Scientist: How does the starting design, a 65-residue minibinder, sit on the GntR-family transcriptional regulator YhcF from Bacteroidota?

Target: MVFKDSPAIYIQIALYMCEQILLKKWKSEEKIISIRDLGELVEISPNTVQRAYDFLQQRNIIANKRGVGFFIDPAAEENILSFRREQFLEYELPDMLRNMYLLKIDIKQVEKLYEKFVKNNFQNKK

Starting design: MTEREKELKRLKLRIAILLRIAVGPGAPTDRQVAYYERIFRRRFPGEDPALFDEAFALAARELQQ

The two are predicted to dock like this:
Amino acid sequence: MVFKDSPAIYIQIALYMCEQILLKKWKSEEKIISIRDLGELVEISPNTVQRAYDFLQQRNIIANKRGVGFFIDPAAEENILSFRREQFLEYELPDMLRNMYLLKIDIKQVEKLYEKFVKNNFQNKK
Amino acid sequence: MTEREKELKRLKLRIAILLRIAVGPGAPTDRQVAYYERIFRRRFPGEDPALFDEAFALAARELQQ
């Protein structure tokens, strides 16, 4: 059961990289590790890493500069938010809403939990 | 950047990606972190134990953010 609900490995790599960009750990226009070096580092086939990079490149999150390597696209954050919001709102949220209705969970309670979660995990001090 | 800092950064990246793959989406629980710490310690024999401890803690903290 542990691995049946997990996304394909290349999707998990791609989503990890998206998270680093959204959390500002990796910055716009920054050079990222090569496909070969990443494959060697994590002992995953170059084909799997290539699929992850293809996924990101197709969505304009990273770009290849010929002879130099891959870089984070200037619009990466916006492009990540666009596809991730659509995926969440269309495919993940409906199940949550159904469960909230069936379990009689109040939306105002969820609002309070969300505010607490953000405070505890992201130290929103802006 | 010192040689140790370079090694730490590289090992942290390795652990973070492997931990993301092993746990899947979402923040790992403390139980998962403890479990995978033991698994990954065996996977990387010969690593400096202090360096591994520091790299793993950084990677786990990053994914729990």
């Amino acid at each position: 059961m542990v691995f049946k609900d997990s996304p394909a490995i290349y999707i998990q790599i791609a989503l990890y990289m998206c998270e680093q960009i959204l959390l500002k750990k990796w910055k716009s226009e920054e050079k990222i590790i090569s496909i070969r070096d990443l494959g060697e580092l994590v002992e995953i086939s170059p084909n799997t890493v290539q699929r992850a990079y293809d996924f990101l490149q197709q969505r304009n999150i990273i770009a290849n500069k010929r002879g130099v390597g891959f870089f984070i696209d200037p619009a990466a954050e916006e492009n990540i938010l666009s596809f991730r919001r659509e995926q969440f709102l269309e495919y993940e949220l409906p199940d949550m809403l159904r469960n909230m209705y069936l379990l009689k969970i109040d939306i105002k309670q969820v609002e309070k939990l969300y505010e607490k979660f953000v405070k505890n995990n992201f130290q929103n001090k802006k | 950047m010192t040689e140790r800092e370079k090694e730490l950064k590289r090992l942290k990246l390795r652990i973070a990606i492997l931990l993301r793959i092993a746990v899947g989406p979402g923040a790992p629980t403390d139980r998962q972190v403890a479990y995978y710490e033991r698994i990954f310690r065996r996977r990387f024999p010969g690593e400096d134990p202090a360096l591994f401890d520091e790299a793993f803690a950084l990677a786990a903290r990053e994914l729990q953010q």

Colleague: Its first helix lies across the target's Tyr16, Leu41 and Val42, while its third reaches the target's Tyr16 and Gln20. Every structure and outcome here is computed, not measured.

Scientist: What about tyrosine in place of the binder's Arg14, with threonine for Ile17, glutamate for Arg20 and glutamine for Glu62?

Colleague: That is a much poorer predicted binder, with no reliable placement. Both arginines pair with target glutamates in the parent, and the new Glu20 may repel the target's Glu19.

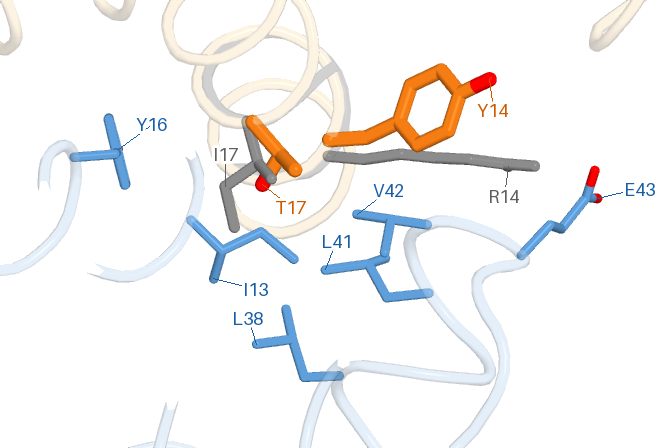
Tyr14 and Thr17 (orange) overlaid on the parent's pose, with old side chains gray and target Tyr16, Val42 and Glu43 blue. Only one of the repeated predictions is pictured each time, with dashes for its possible hydrogen bonds; the text counts only contacts that most of the models share.

Scientist: Threonine in place of Ile21, histidine for Gly24, aspartate for Glu62 and methionine for Leu63?

Colleague: The predicted effect is negative, and the pose uncertain. Threonine brings a hydroxyl where isoleucine meets target Ile9, while shorter aspartate may miss the hydrogen bond to target Tyr16.

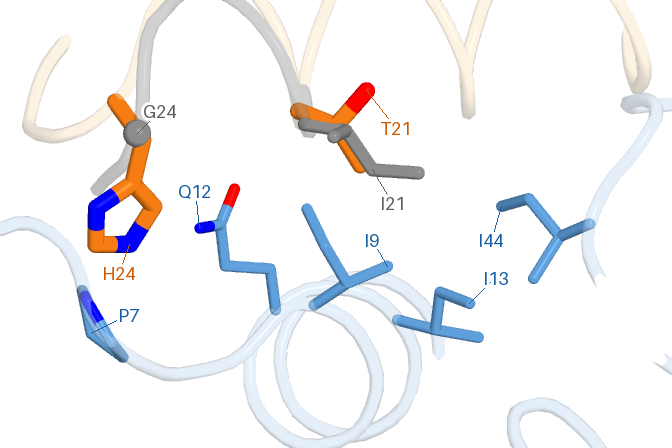
Thr21 and His24 with target Ile9 and Gln12.

Scientist: Tyrosine in place of both Arg14 and Leu18?

Colleague: A far poorer predicted binder, without a dependable pose. Tyrosine cannot reproduce Arg14's salt bridge to target Glu43, and may crowd target Val42, which Leu18 touches.

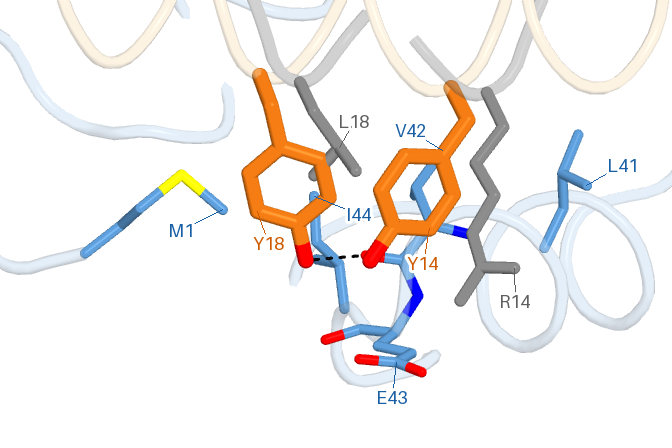
Tyr14 and Tyr18 with target Leu41, Val42 and Glu43.

Scientist: Valine in place of Ile17, and threonine for Ile21?

Colleague: The predicted effect is negative, with no trustworthy placement. Both swaps shrink hydrophobic side chains, plausibly loosening contact with target Tyr16, Val42 and Ile9.

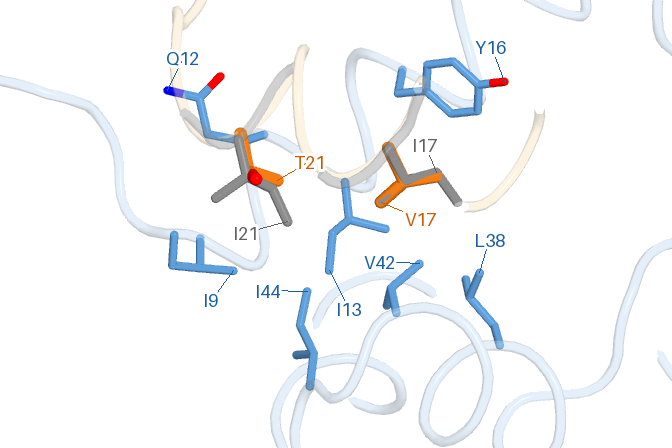
Val17 and Thr21 with target Ile9, Tyr16 and Val42.

Scientist: Methionine in place of Leu13, isoleucine for Arg14, leucine for Arg20 and serine for Gln64?

Colleague: This trial gives a much poorer predicted binder that finds no settled position. Losing the charges that pair with target Glu43 and Glu19 is a likely contributor.

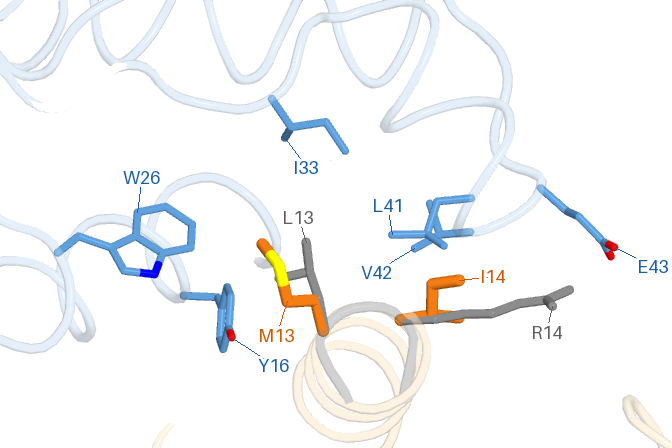
Met13 and Ile14 overlaid on the parent's pose, with target Tyr16, Leu41 and Glu43.

Scientist: Phenylalanine in place of Arg10, and leucine for Arg20?

Colleague: The predicted effect is strongly negative, leaving the pose unresolved. Arg10 rests against target Leu41 and Arg20 against target Tyr16. Greasy replacements might manage that, but leucine cannot pair with target Glu19.

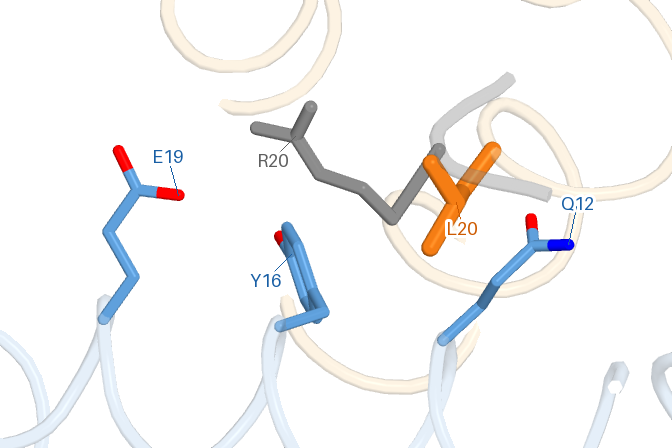
Leu20 with target Gln12, Tyr16 and Glu19.

Scientist: Phenylalanine in place of Arg10, with valine for Ile21?

Colleague: Predicted binding is essentially unchanged, so the parent stays. Phe10 only grazes target Ile33 and Leu41, while Val21 keeps target Ile9 but loses Gln12. Binder Leu13 gains target Trp26, though Arg14's salt bridge and Arg20's packing disappear. Tolerance of Phe10 here points toward Leu20 as the previous trial's problem.

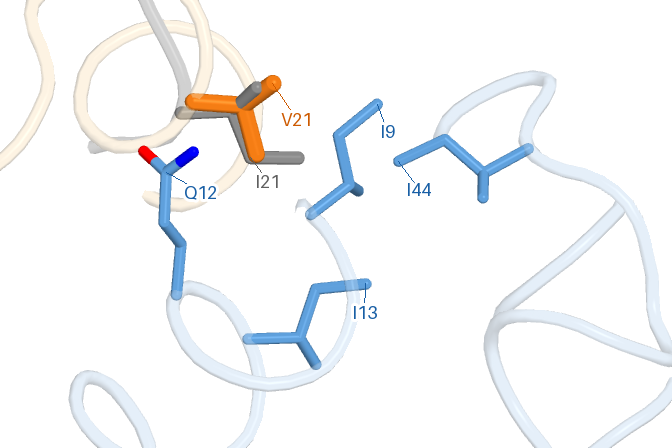
Val21 with target Ile9 and Gln12.

Scientist: Glycine in place of Ile21, glutamate for Ala22, tyrosine for Glu47 and valine for Ala60?

Colleague: It is a far poorer predicted binder, with no convincing pose. Of these, only Ile21 steadily touches the target. Glycine removes its cover of target Ile9 and may loosen the helix.

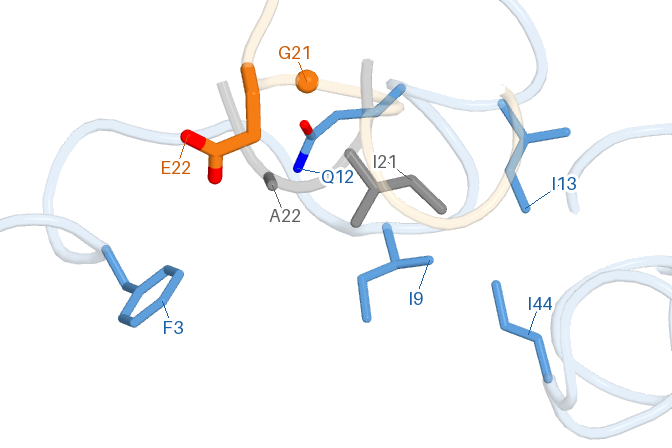
Gly21 and Glu22 overlaid on the parent's pose, with target Ile9 and Gln12.

Scientist: Methionine in place of Lys12, phenylalanine for Leu13, lysine for Arg14 and alanine for Arg20?

Colleague: The predicted effect is sharply negative, and placement unreliable. Lysine preserves Arg14's charge but perhaps not its hydrogen bond to target Leu41's backbone. Phenylalanine may crowd target Tyr16, and alanine cannot reach target Glu19.

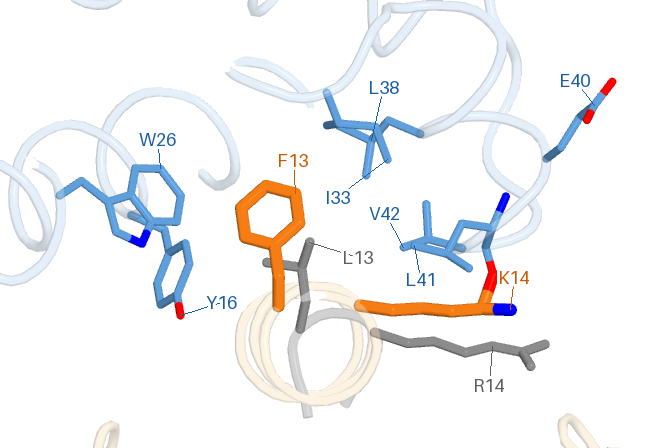
Phe13 and Lys14 with target Tyr16 and Leu41.

Scientist: Glutamate in place of Lys9, asparagine for Arg20, aspartate for Gly24 and isoleucine for Val33?

Colleague: A much poorer predicted binder results, lacking a credible pose. Position 20 again loses the charge facing target Glu19, and aspartate adds bulk where glycine skims target Gln12.

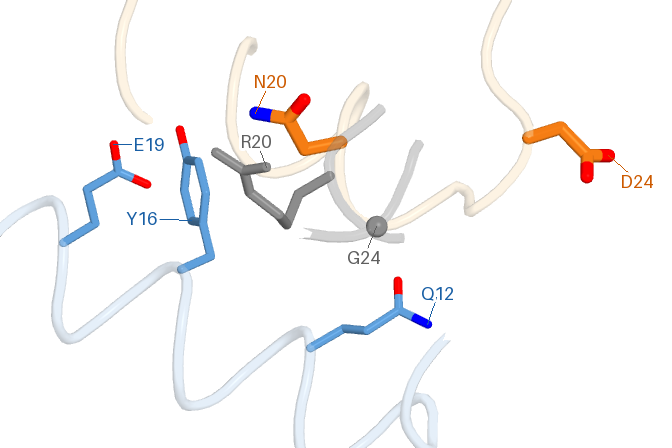
Asn20 and Asp24 with target Gln12 and Glu19.

Scientist: Arginine in place of Glu62, and methionine for Leu63?

Colleague: The predicted effect is heavily negative, with the pose in doubt. Both original residues engage target Tyr16, and reversing the charge near target Lys25 may add repulsion.

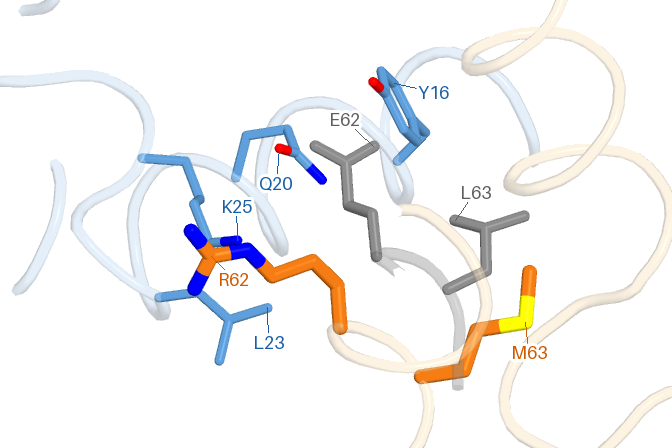
Arg62 and Met63 overlaid on the parent's pose, with target Tyr16 and Lys25.

Scientist: Lysine in place of Arg20, and arginine for Pro25?

Colleague: That is a far better predicted binder, and becomes the parent. Lys20 retains target Glu19 and Tyr16, adding packing on target Leu15 and Gln12 and a backbone hydrogen bond to the latter. Arg25 touches target Pro7, as proline does. Binder Gly24 also bonds to target Gln12, and Glu62 pairs with target Lys25. Slimmer lysine may fit more closely, but neither swap is tested alone.

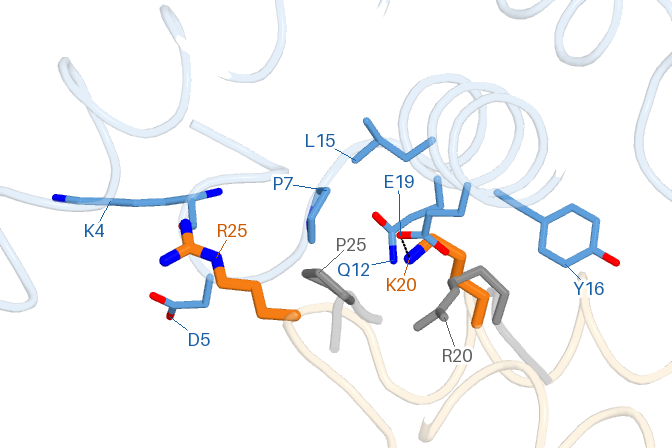
Lys20 and Arg25 with target Pro7, Gln12, Leu15, Tyr16 and Glu19.

Scientist: Lysine in place of Arg10, methionine for Arg14, tyrosine for Ile17 and isoleucine for Leu18?

Colleague: The predicted effect is strongly negative, with no firm placement. Methionine forfeits the salt bridge to target Glu43, and tyrosine may overfill Ile17's space between target Tyr16 and Val42.

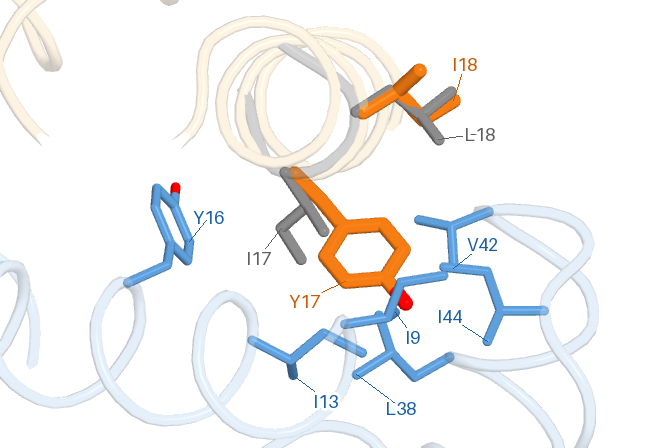
Tyr17 and Ile18 overlaid on the parent's pose, with target Tyr16 and Val42.

Scientist: Phenylalanine in place of the binder's Arg43, and alanine for Glu62?

Colleague: This is a much poorer predicted binder, its pose unsettled. Neither replacement can maintain the salt bridges to target Glu43 and Lys25, and alanine also forgoes hydrogen bonds to target Tyr16 and Gln20.

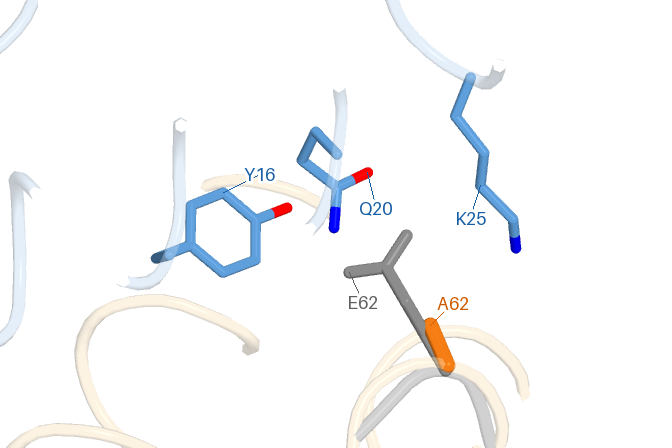
Ala62 overlaid on the parent's pose, with target Tyr16, Gln20 and Lys25.

Scientist: Glycine in place of Ala16, and alanine for Arg31?

Colleague: The predicted effect is positive, and both carry forward. Gly16 hardly touches target Tyr16, where alanine packs, and position 31 stays off the interface. Dropping the methyl may let the helix resettle: binder Leu13 gains target Ile33 and Leu38, and Lys12 bonds to target Gln20. However, both backbone bonds to target Gln12 go, as does Leu18's contact with target Val42.

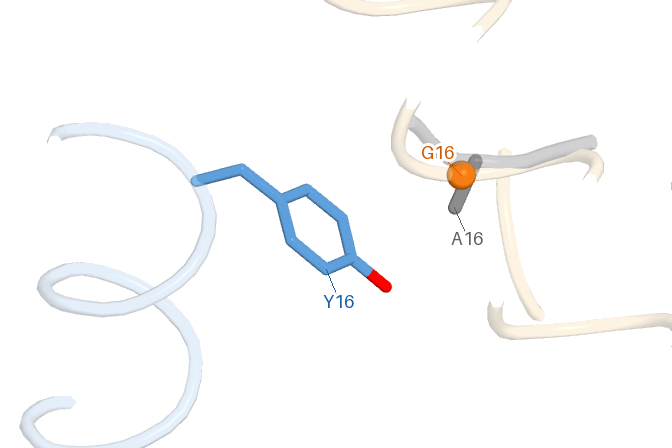
Gly16 with target Tyr16.

Scientist: Valine in place of Arg25, and threonine for Glu62?

Colleague: The variant is a poorer predicted binder. Val25 keeps target Pro7 but loses arginine's hydrogen bond to target Asp5's backbone. Short, neutral Thr62 only brushes target Gln20, Leu23 and Lys25, giving up a hydrogen bond and a salt bridge. Either loss could matter.

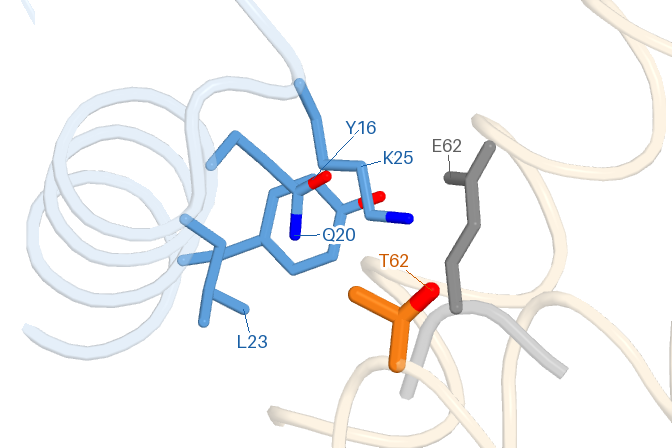
Thr62 with target Gln20, Leu23 and Lys25.

Scientist: Lysine in place of both Leu13 and Ile21, alanine for Gly16 and proline for Leu63?

Colleague: The predicted effect is severely negative, and no clear pose emerges. Lys13 would put charge among target Tyr16, Trp26, Ile33, Leu38 and Leu41, and Lys21 beside target Ile9. Proline may also disrupt the third helix.

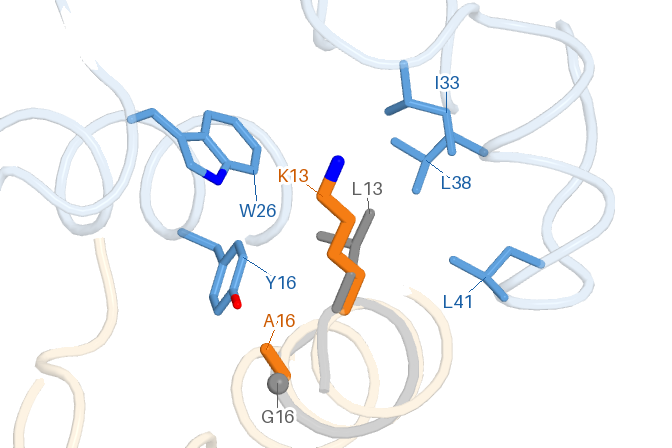
Lys13 and Ala16 overlaid on the parent's pose, with target Tyr16, Trp26 and Leu38.

Scientist: Aspartate in place of Glu3, arginine for Glu37, glutamate for Arg42 and leucine for Gln65?

Colleague: It is a better predicted binder, and all four are kept. Leu65 settles against target Leu23, which glutamine scarcely reaches. That hydrophobic pairing may help, though the other swaps, with no steady target contact, could act indirectly.

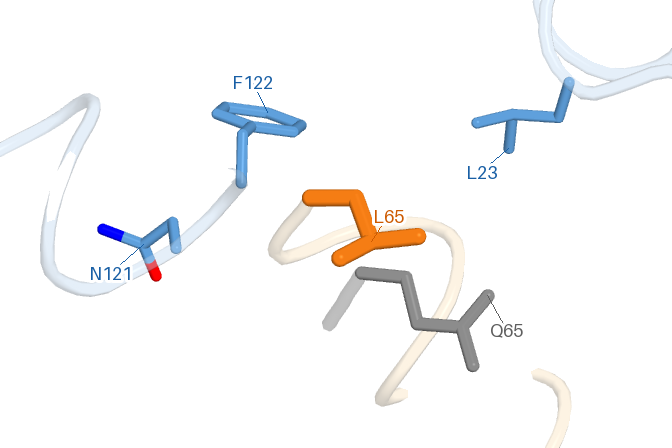
Leu65 with target Leu23, Asn121 and Phe122.

Scientist: Which design comes out best?

Colleague: That one, a far better predicted binder than the start, with a confidently modelled interface. It carries Asp3, Gly16, Lys20, Arg25, Ala31, Arg37, Glu42 and Leu65.

Final design: MTDREKELKRLKLRIGILLKIAVGRGAPTDAQVAYYRRIFRERFPGEDPALFDEAFALAARELQL

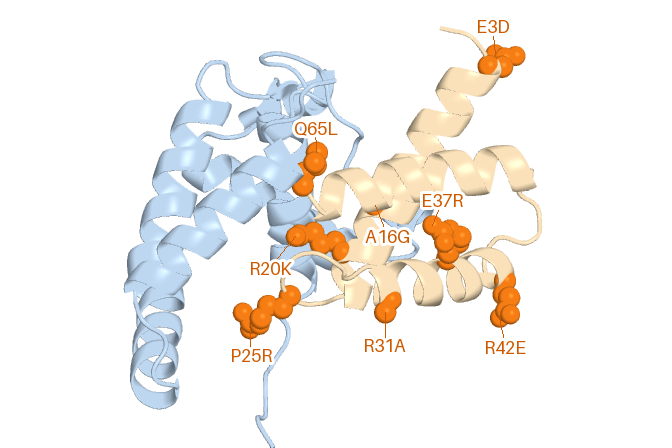
The final complex, target pale blue and binder pale orange, with changed side chains as orange spheres.

Scientist: What does this target want from a binder?

Colleague: The predictions favor aliphatic side chains at binder positions 13, 17, 21 and 63, covering the target's Tyr16, Ile9 and the patch around Leu38, with leucine at 65 against target Leu23. Around these, they favor complementary charges: binder Lys20 for target Glu19, binder Arg14 and Arg43 for target Glu43, and binder Glu62 for target Lys25. Glycine suits binder positions 16 and 24, where space looks tight. They disfavor removing those charges, putting polar groups into the hydrophobic contacts, or adding aromatic bulk at 13, 17 or 18. Since every trial combines swaps, these individual preferences remain inferences.